# Reading a Minibinder Interface on Chorismate Lyase, Replacement by Replacement

The surface in question is a patch of β-strands with loops along its edge. Greasy target residues (Val52, Val64, Leu81, Leu83, Leu138) sit beside a band of positive charge (Arg50, Arg66, Arg134, Arg136). Around the rim lie Pro54, Asp55 and Pro146, with the aromatic Tyr148 close by.

The target is chorismate lyase from an unclassified Kitasatospora, an enzyme that removes pyruvate from chorismate; the sequence shown may be one domain of it. The binder is a 64-residue helical minibinder.

Structures and outcomes here are both computed, by a model that scores predicted interfaces; nothing has been measured.

Target sequence: MPSTTTATGIPAHAFADPFTRRLLGRTASTTAQLEERLGTRLRLRLIDQRLVVPDPPAQEAHLVRRTELRTPEGLVVSRNLVLGRLPEQQELTEIVTGLTEPLGRALAAHGITEHRTPLGVSLSRWPDGTTAVRRRYLLRIGQEAPLYVLELFNPAVVPATPADSTPDDTTPADTTPADTSRWAA

Starting binder sequence: SKDDVLRFIRDLARNKGEAFRRFIDELVEILKDFDNVEEILEFLRTQGLERILRKVLDYLRRNR

Folding the sequences together gives this model.
Amino acid sequence: MPSTTTATGIPAHAFADPFTRRLLGRTASTTAQLEERLGTRLRLRLIDQRLVVPDPPAQEAHLVRRTELRTPEGLVVSRNLVLGRLPEQQELTEIVTGLTEPLGRALAAHGITEHRTPLGVSLSRWPDGTTAVRRRYLLRIGQEAPLYVLELFNPAVVPATPADSTPDDTTPADTTPADTSRWAA
Amino acid sequence: SKDDVLRFIRDLARNKGEAFRRFIDELVEILKDFDNVEEILEFLRTQGLERILRKVLDYLRRNR
């Protein structure tokens, strides 16, 4: 019997734009795909980062990190949330909490293999109110506990336009910007 | 039910410091995207949130 988890996300073929479909249909580094489309290197902006011990007396810190990827001209291409247990290896901790390089580029530059387990695609709102693609996955590096990643994409770069043959409730106009409000601070 | 579990997790932040409360707020928003309690439990386990997981399991046992 198939798992109910197969019904949690919008499939890539529900989007009209070919780049959106390719981005969502691959496990490749998000940063590299965006850079290829835009023809430019993206820069990281750290919005907020916290280390929290969620339930004392447990000592394991968890990361909550919000970043943006931007073009050199200042266009915000994506807004990202990372949440999870801080890596035990110091090199990985430095990469994951890094201030200047997008995570995908930093991992590749260090020759670090990572695996991404998709959690689903949904719709949300970009700060200007337009409909935006939202993607979630677990990022696993070696034996470390996986990191939860949520990506919200600028619709000017990753259009959320539905394919003509798939108008249904999975892309409702009433998707609220609740998740985007945490990035707008 | 899923809603009951999410409410329970949110209540764990009651009378706690701001850092923990903010973490729980983020966690609950993440957990809303899962379809059922089973997936929520698996996520908590996967993320190494063992004490929160244990509290949710105890809650579920008490409220059968």

In the starting model, helix 2 of the binder lies over the strands, while helices 3 and 4 reach the loops. Each candidate below changes the running best, and takes its place only if it ranks higher.

## 1. p.Asp33Tyr/p.Ile52Thr

What happens when an acid on helix 2 becomes aromatic and a greasy residue on helix 4 becomes polar? Binder Asp33 forms a salt bridge with target Arg134 and lies against Arg136. Binder Ile52 only grazes Pro54 and Asp55.

Result: the candidate ranks far lower, and the starting design remains the running best. The binder shifts. Tyr33 rests on Leu81, with its backbone hydrogen-bonded to Arg134, and Thr52 has no steady contact. Binder Phe20 and Arg22 lose Pro54 and Arg50. Removing a negative charge that faces arginines is a likely cost, though the two replacements can't be separated.

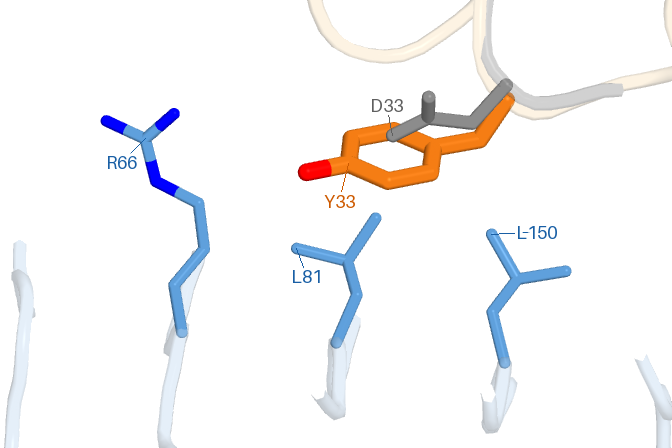
p.Asp33Tyr, with the old side chain gray, the new one orange and target residues Arg66, Leu81 and Leu150 blue. These views use one predicted model apiece and draw its polar contacts as dashes; the text follows the consensus of the predictions, so the two can differ.

## 2. p.Phe23His/p.Phe34Tyr

Can two aromatic residues take on more polar character? Binder Phe23, on helix 2, is buried among target Val52, Pro54, His62, Val64 and Leu83. Phe34, in the loop that follows, lightly touches Leu119 and Arg136.

Result: this candidate is predicted to weaken binding greatly, so the running best stands. The model finds no placement it trusts, which leaves no new contacts to interpret. Histidine is more polar than phenylalanine and may suit that greasy pocket poorly, but the pair was tested together.

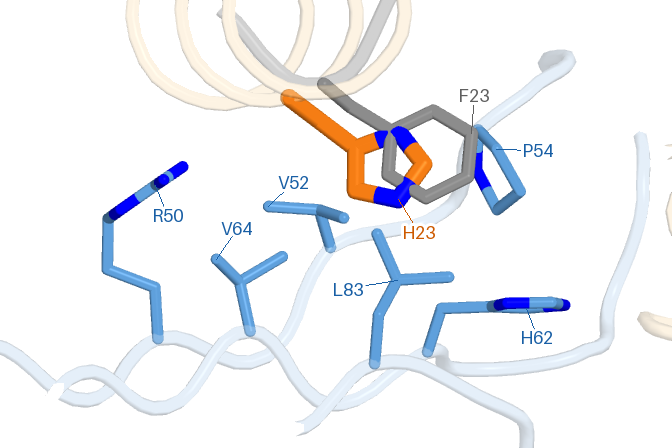
p.Phe23His beside target residues Arg50, Val52, Pro54, His62, Val64 and Leu83.

## 3. p.Gln47Lys/p.Leu49Val

Does the end of helix 3 accept a positive charge, with a smaller residue just after it? The side chain of binder Gln47 hydrogen-bonds to the backbone of target Leu83 and Pro146, and its own backbone bonds to His62. Leu49 covers Pro54 and His62.

Result: it ranks far lower, and the running best is unchanged. Again the predicted placement is too uncertain to read. A charged lysine beside Leu83 and Pro146 is one plausible problem; how much the trimmed Leu49 adds is unknown.

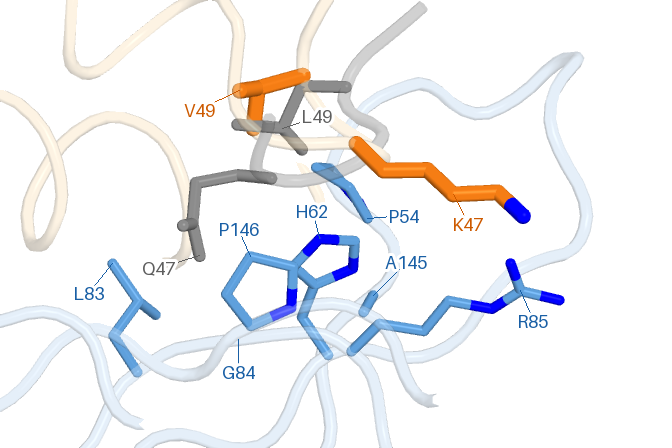
p.Gln47Lys/p.Leu49Val near target residues Pro54, His62, Leu83, Gly84, Arg85, Ala145 and Pro146.

## 4. p.Phe20Leu

Does the contact with target Pro54 need an aromatic ring? Binder Phe20, on helix 2, packs there and nowhere else.

Result: the candidate ranks higher and becomes the running best. Leu20 keeps the contact with Pro54. On helix 4, the backbones of Glu50 and Arg51 gain hydrogen bonds to Asp55, while Lys55 gives up its salt bridge to that same residue. A compact greasy side chain seems to be enough here, though the contacts don't fully explain the gain.

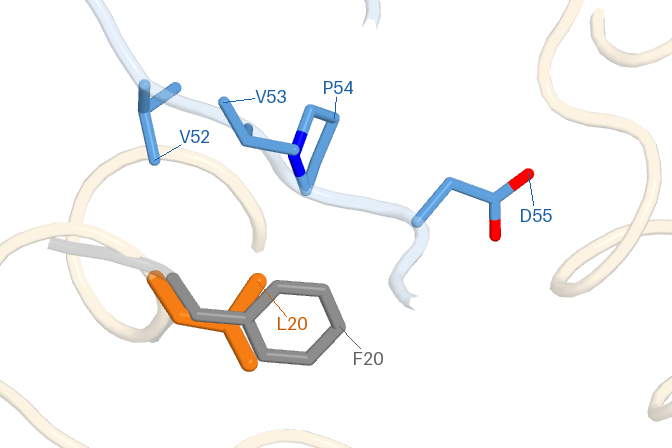
p.Phe20Leu beside target residues Val52, Val53, Pro54 and Asp55.

## 5. p.Gln47Asn

What if the side chain at position 47 keeps its chemistry but gets shorter? In the running best, binder Gln47 hydrogen-bonds through its side chain to the backbone of target Pro146, and through its own backbone to His62.

Result: binding is predicted to weaken greatly, and the running best holds. No reliable placement emerges. Asparagine carries the same amide on a shorter chain, so it may fail to reach Pro146 while remaining just as polar.

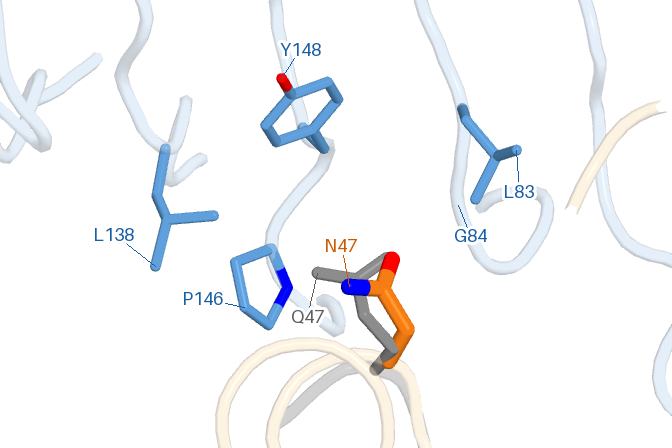
p.Gln47Asn near target residues Leu83, Gly84, Leu138, Pro146 and Tyr148.

## 6. p.Phe34Asn

Does a loop residue at the edge of the interface matter? Binder Phe34 makes only light contact with target Arg136.

Result: the candidate ranks lower and is not carried forward. The binder shifts, leaving Asn34 brushing Leu81, Arg134 and Leu150. Ile30, Asn36 and Glu39 pick up Val64, Arg136 and Leu119, but Leu20 loses Pro54 and Arg22 loses Arg50. Loss of the bulky aromatic ring may be what unsettles the pose.

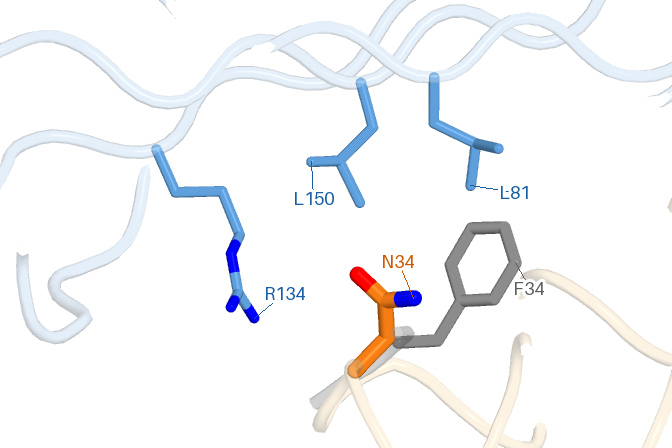
p.Phe34Asn near target residues Leu81, Arg134 and Leu150.

## 7. p.Asp35Pro

Can the same loop take a proline? The side chain of binder Asp35 hydrogen-bonds to the backbone of target Ala7 and rests against that residue.

Result: it ranks far lower, so the running best stays. The binder adopts a different pose, in which Pro35 lies on Arg134. Proline has neither the negative charge nor a side chain able to hydrogen-bond, which probably contributes.

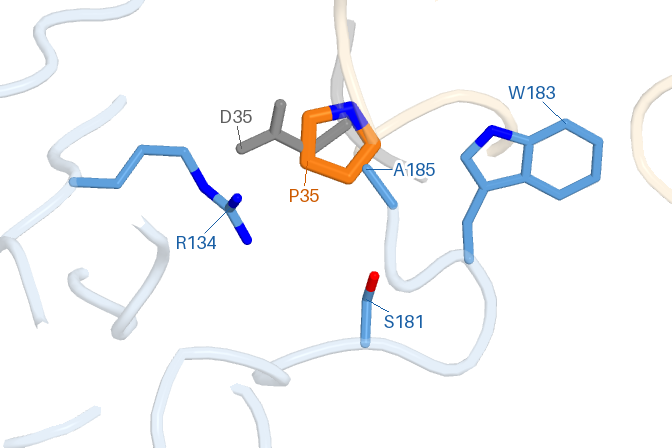
p.Asp35Pro near target residues Arg134, Ser181, Trp183 and Ala185.

## 8. p.Lys16Arg/p.Gln47Leu

What does position 47 do with a purely greasy side chain, alongside a swap of one positive residue for another at position 16? Binder Lys16, in a loop, has no steady contact. Gln47 still has its hydrogen bonds to target His62 and the Pro146 backbone.

Result: this pair is predicted to strengthen binding and becomes the running best. Leu47 trades those hydrogen bonds for packing on Pro146 and Tyr148, and Arg16 just reaches Pro54 and Pro56. Leu20 now also meets Val52, Glu26 meets Leu81 and Leu27 meets Leu83. Leucine plausibly suits this greasy spot, but the gain belongs to the pair.

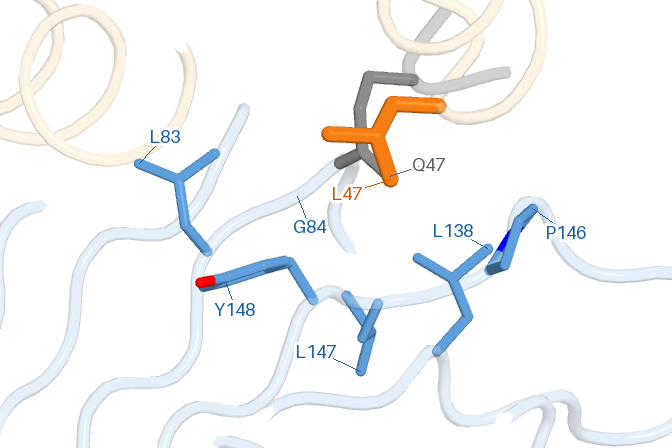
p.Gln47Leu beside target residues Leu83, Gly84, Leu138, Pro146, Leu147 and Tyr148.

## 9. p.Phe43Ile

Is an aromatic side chain needed on helix 3 opposite Tyr148? Binder Phe43 packs on that target residue.

Result: the candidate ranks higher and is carried forward. Ile43 packs on Leu138 instead. Elsewhere, the Arg16 side chain hydrogen-bonds to the backbone of Pro54, and the backbone of Gly48 bonds to Arg85, while Phe23 leaves Pro54. A smaller, branched greasy residue may simply fit better against Leu138.

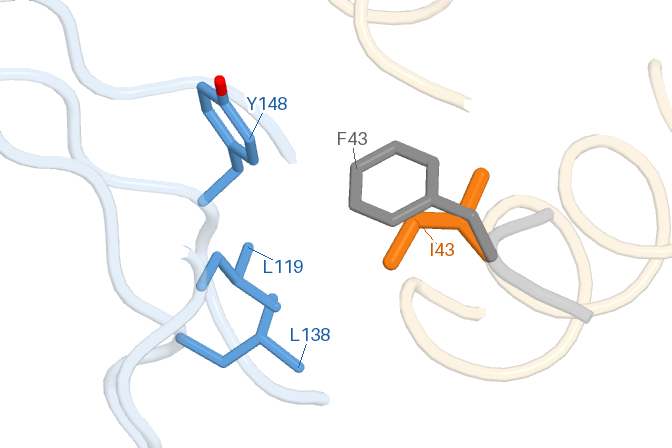
p.Phe43Ile near target residues Leu119, Leu138 and Tyr148.

## 10. p.Phe34Ile

If position 34 stays greasy but loses its ring, is that enough? Binder Phe34 still touches target Arg136 only lightly.

Result: it ranks lower, and the running best is kept. Ile34 has no steady contact, Asp33 no longer lies against Arg136, and Ile43 loses Leu138. As with asparagine, the missing ring is a reasonable suspect: greasiness alone does not replace it.

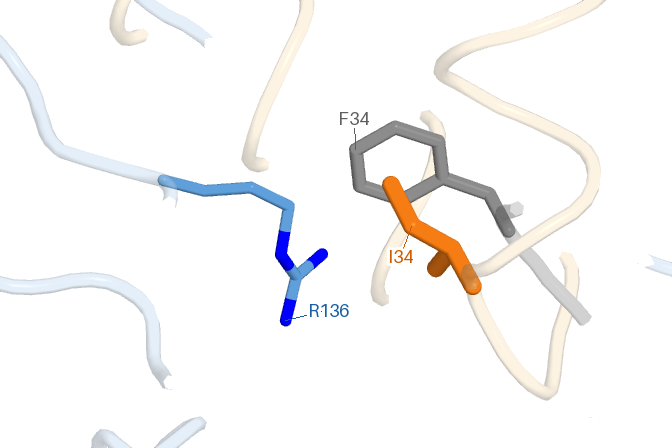
p.Phe34Ile near target residue Arg136.

## 11. p.Phe23Tyr

Can the central aromatic residue carry a hydroxyl group? Binder Phe23 now packs on target Val52, His62, Leu63, Val64 and Leu83.

Result: binding is predicted to weaken, so the running best remains. Tyr23 keeps most of that packing, regains Pro54 and hydrogen-bonds to His62, yet loses Leu63. Arg16 also drops its bond to the Pro54 backbone. Placing a polar group in a mostly greasy pocket may cost more than the new hydrogen bond returns.

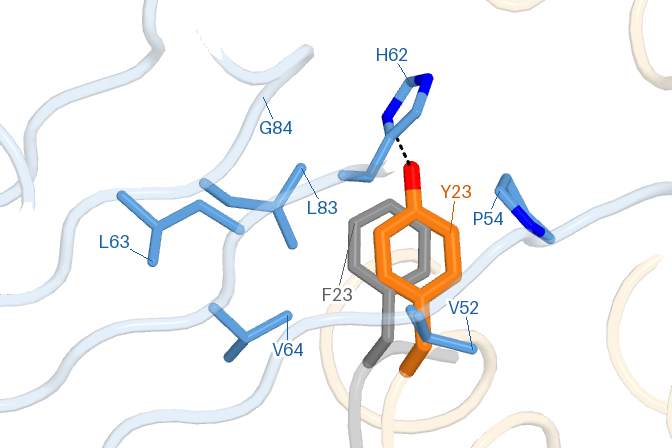
p.Phe23Tyr among target residues Val52, Pro54, His62, Leu63, Val64, Leu83 and Gly84.

## 12. p.Glu26Thr

Does helix 2 need its acid at position 26? Binder Glu26 packs on target Val64 and Leu81 and forms a salt bridge with Arg66.

Result: the candidate ranks lower and is set aside. Thr26 touches Val64, Leu81 and Leu83, so packing survives. The salt bridge does not, since threonine is uncharged, and that is the likeliest loss.

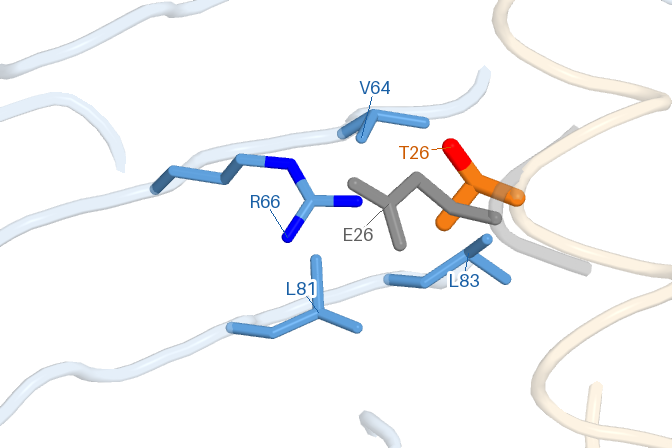
p.Glu26Thr near target residues Val64, Arg66, Leu81 and Leu83.

## 13. p.Ala19Asn/p.Glu26Thr

Does threonine at position 26 fare differently with a polar neighbor at 19? Binder Ala19 packs on target Arg50 and Val52, and Glu26 holds Arg66 as before.

Result: this one also ranks lower, leaving the running best in place. Asn19 gains a hydrogen bond to Arg50 and stays on Val52. Thr26 again packs without a charge for Arg66, and Arg22 loses a salt bridge with Asp48. The missing acid probably matters here too; the separate effect of Asn19 is unknown.

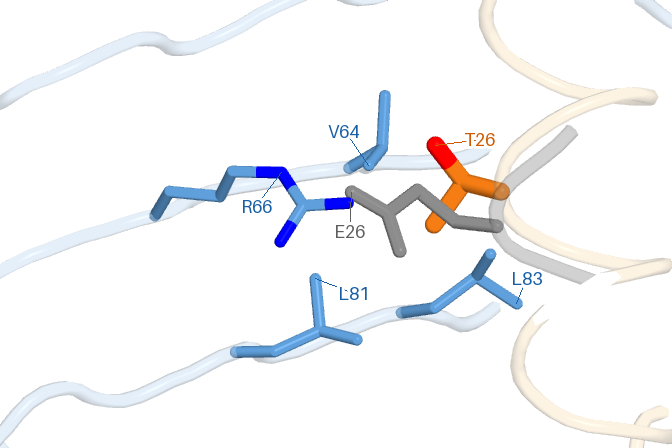
p.Glu26Thr, from the paired candidate, near target residues Val64, Arg66, Leu81 and Leu83.

## 14. p.Arg22Val

Would a greasy residue serve better than an arginine surrounded by target arginines? Binder Arg22 lies on Arg50 and near Arg66, both of like charge, but it also forms a salt bridge with Asp48.

Result: it ranks far lower, and the running best stays. The pose is different, with Val22 barely reaching Val64 and Leu83. Valine has no charge to offer Asp48, which may outweigh any relief from the crowded positive charges.

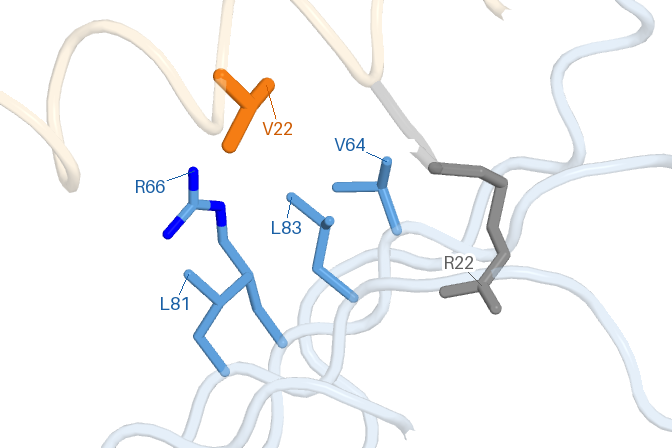
p.Arg22Val near target residues Val64, Arg66, Leu81 and Leu83.

## 15. p.Ile30Val

How much does one carbon matter on helix 2? Binder Ile30 packs on target Leu81, Leu83 and Tyr148.

Result: the candidate ranks about level, so the running best is retained. Val30 keeps only Tyr148, while on helix 4 the Glu50 backbone bonds to Glu60 and Lys55 rests on Asp55. Valine is slightly smaller but equally greasy, which may explain why so little changes.

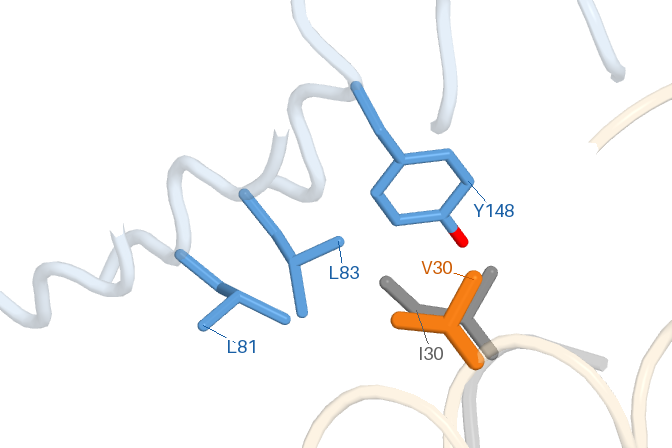
p.Ile30Val near target residues Leu81, Leu83 and Tyr148.

## 16. p.Glu26Arg

What if the charge at position 26 is reversed? Binder Glu26 still pairs with target Arg66 and packs on Val64 and Leu81.

Result: binding is predicted to weaken greatly, and the running best holds. In a different pose, Arg26 lies against Arg50. Positive charge facing positive charge is the simplest explanation.

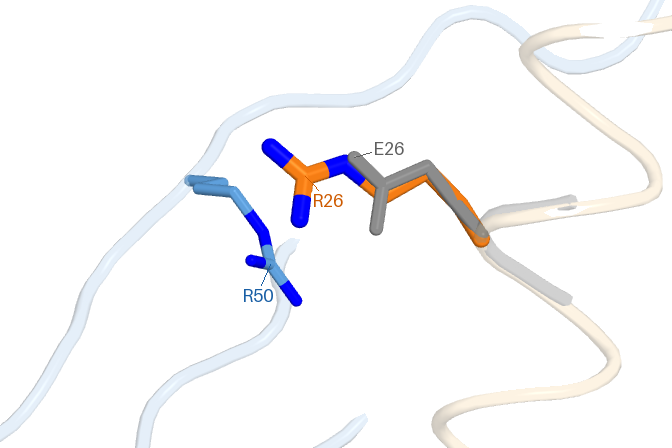
p.Glu26Arg near target residue Arg50.

## 17. p.Leu20His/p.Ile43Ala

Can two greasy contacts be made polar or small? Binder Leu20 covers target Val52 and Pro54, and Ile43 packs on Leu138.

Result: the pair ranks far lower and is not kept. His20 holds both contacts, and its side chain hydrogen-bonds to the Pro54 backbone. Ala43 touches nothing steadily, and Asp33 loses a salt bridge with Arg136. Alanine is probably too small to reach Leu138, but the share owed to each replacement is unresolved.

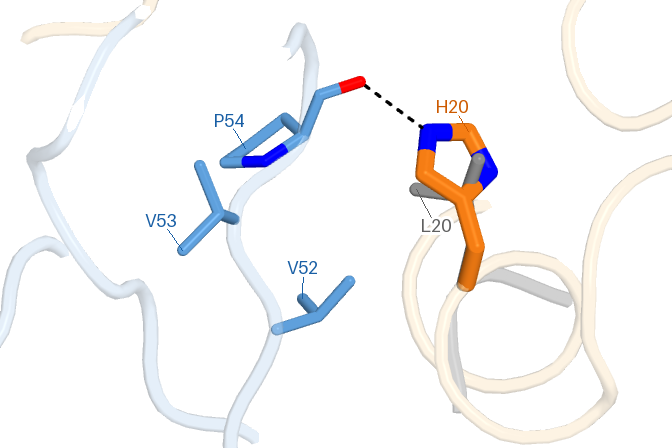
p.Leu20His near target residues Val52, Val53 and Pro54.

## The overall best

The best design is the one from the ninth trial, carrying p.Lys16Arg, p.Phe20Leu, p.Phe43Ile and p.Gln47Leu. It ranks far higher than the starting design, and its predicted interface is confident.

Final binder sequence: SKDDVLRFIRDLARNRGEALRRFIDELVEILKDFDNVEEILEILRTLGLERILRKVLDYLRRNR

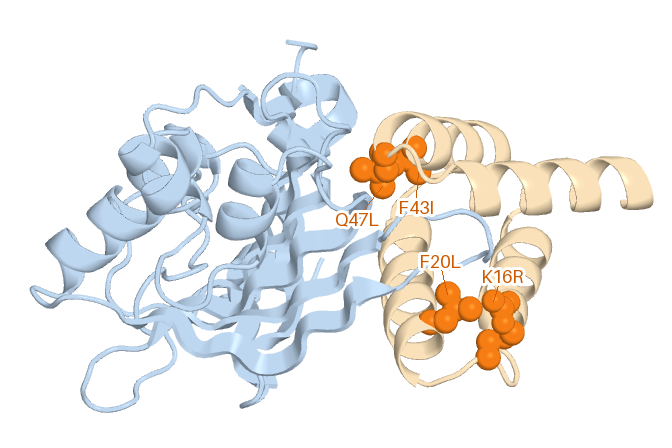
The whole final complex, with the target pale blue, the binder pale orange and the side chains that differ from the start shown as orange spheres.

## What this target wants from a binder

The predictions favor a greasy core flanked by well-placed charges. At the center, position 23 wants phenylalanine: tyrosine ranks lower even with an added hydrogen bond. Around it, leucine at 20 ranks above phenylalanine, isoleucine at 43 does the same, and position 30 accepts isoleucine or valine. Leucine at 47 looks favorable, though it arrived together with Arg16; the shorter, polar asparagine fares badly there.

Charge needs matching to its partner. Position 26 wants glutamate for target Arg66: threonine ranks lower and arginine far lower. Arginine at 22 appears to earn its place through Asp48, despite its positive neighbors. Aspartate at 33 faces Arg134 and Arg136, and its one replacement fared badly, though in a pair. Arg51 pairs with Asp55 in the final model but was never varied.

The loop after helix 2 deserves care as well. Phenylalanine at 34 touches little, yet both asparagine and isoleucine rank lower, and proline at 35 ranks far lower.

What to avoid, then, is positive charge facing the target's arginines without an acid nearby, polar groups in the pocket around Phe23, and the assumption that a residue with few contacts is free to change.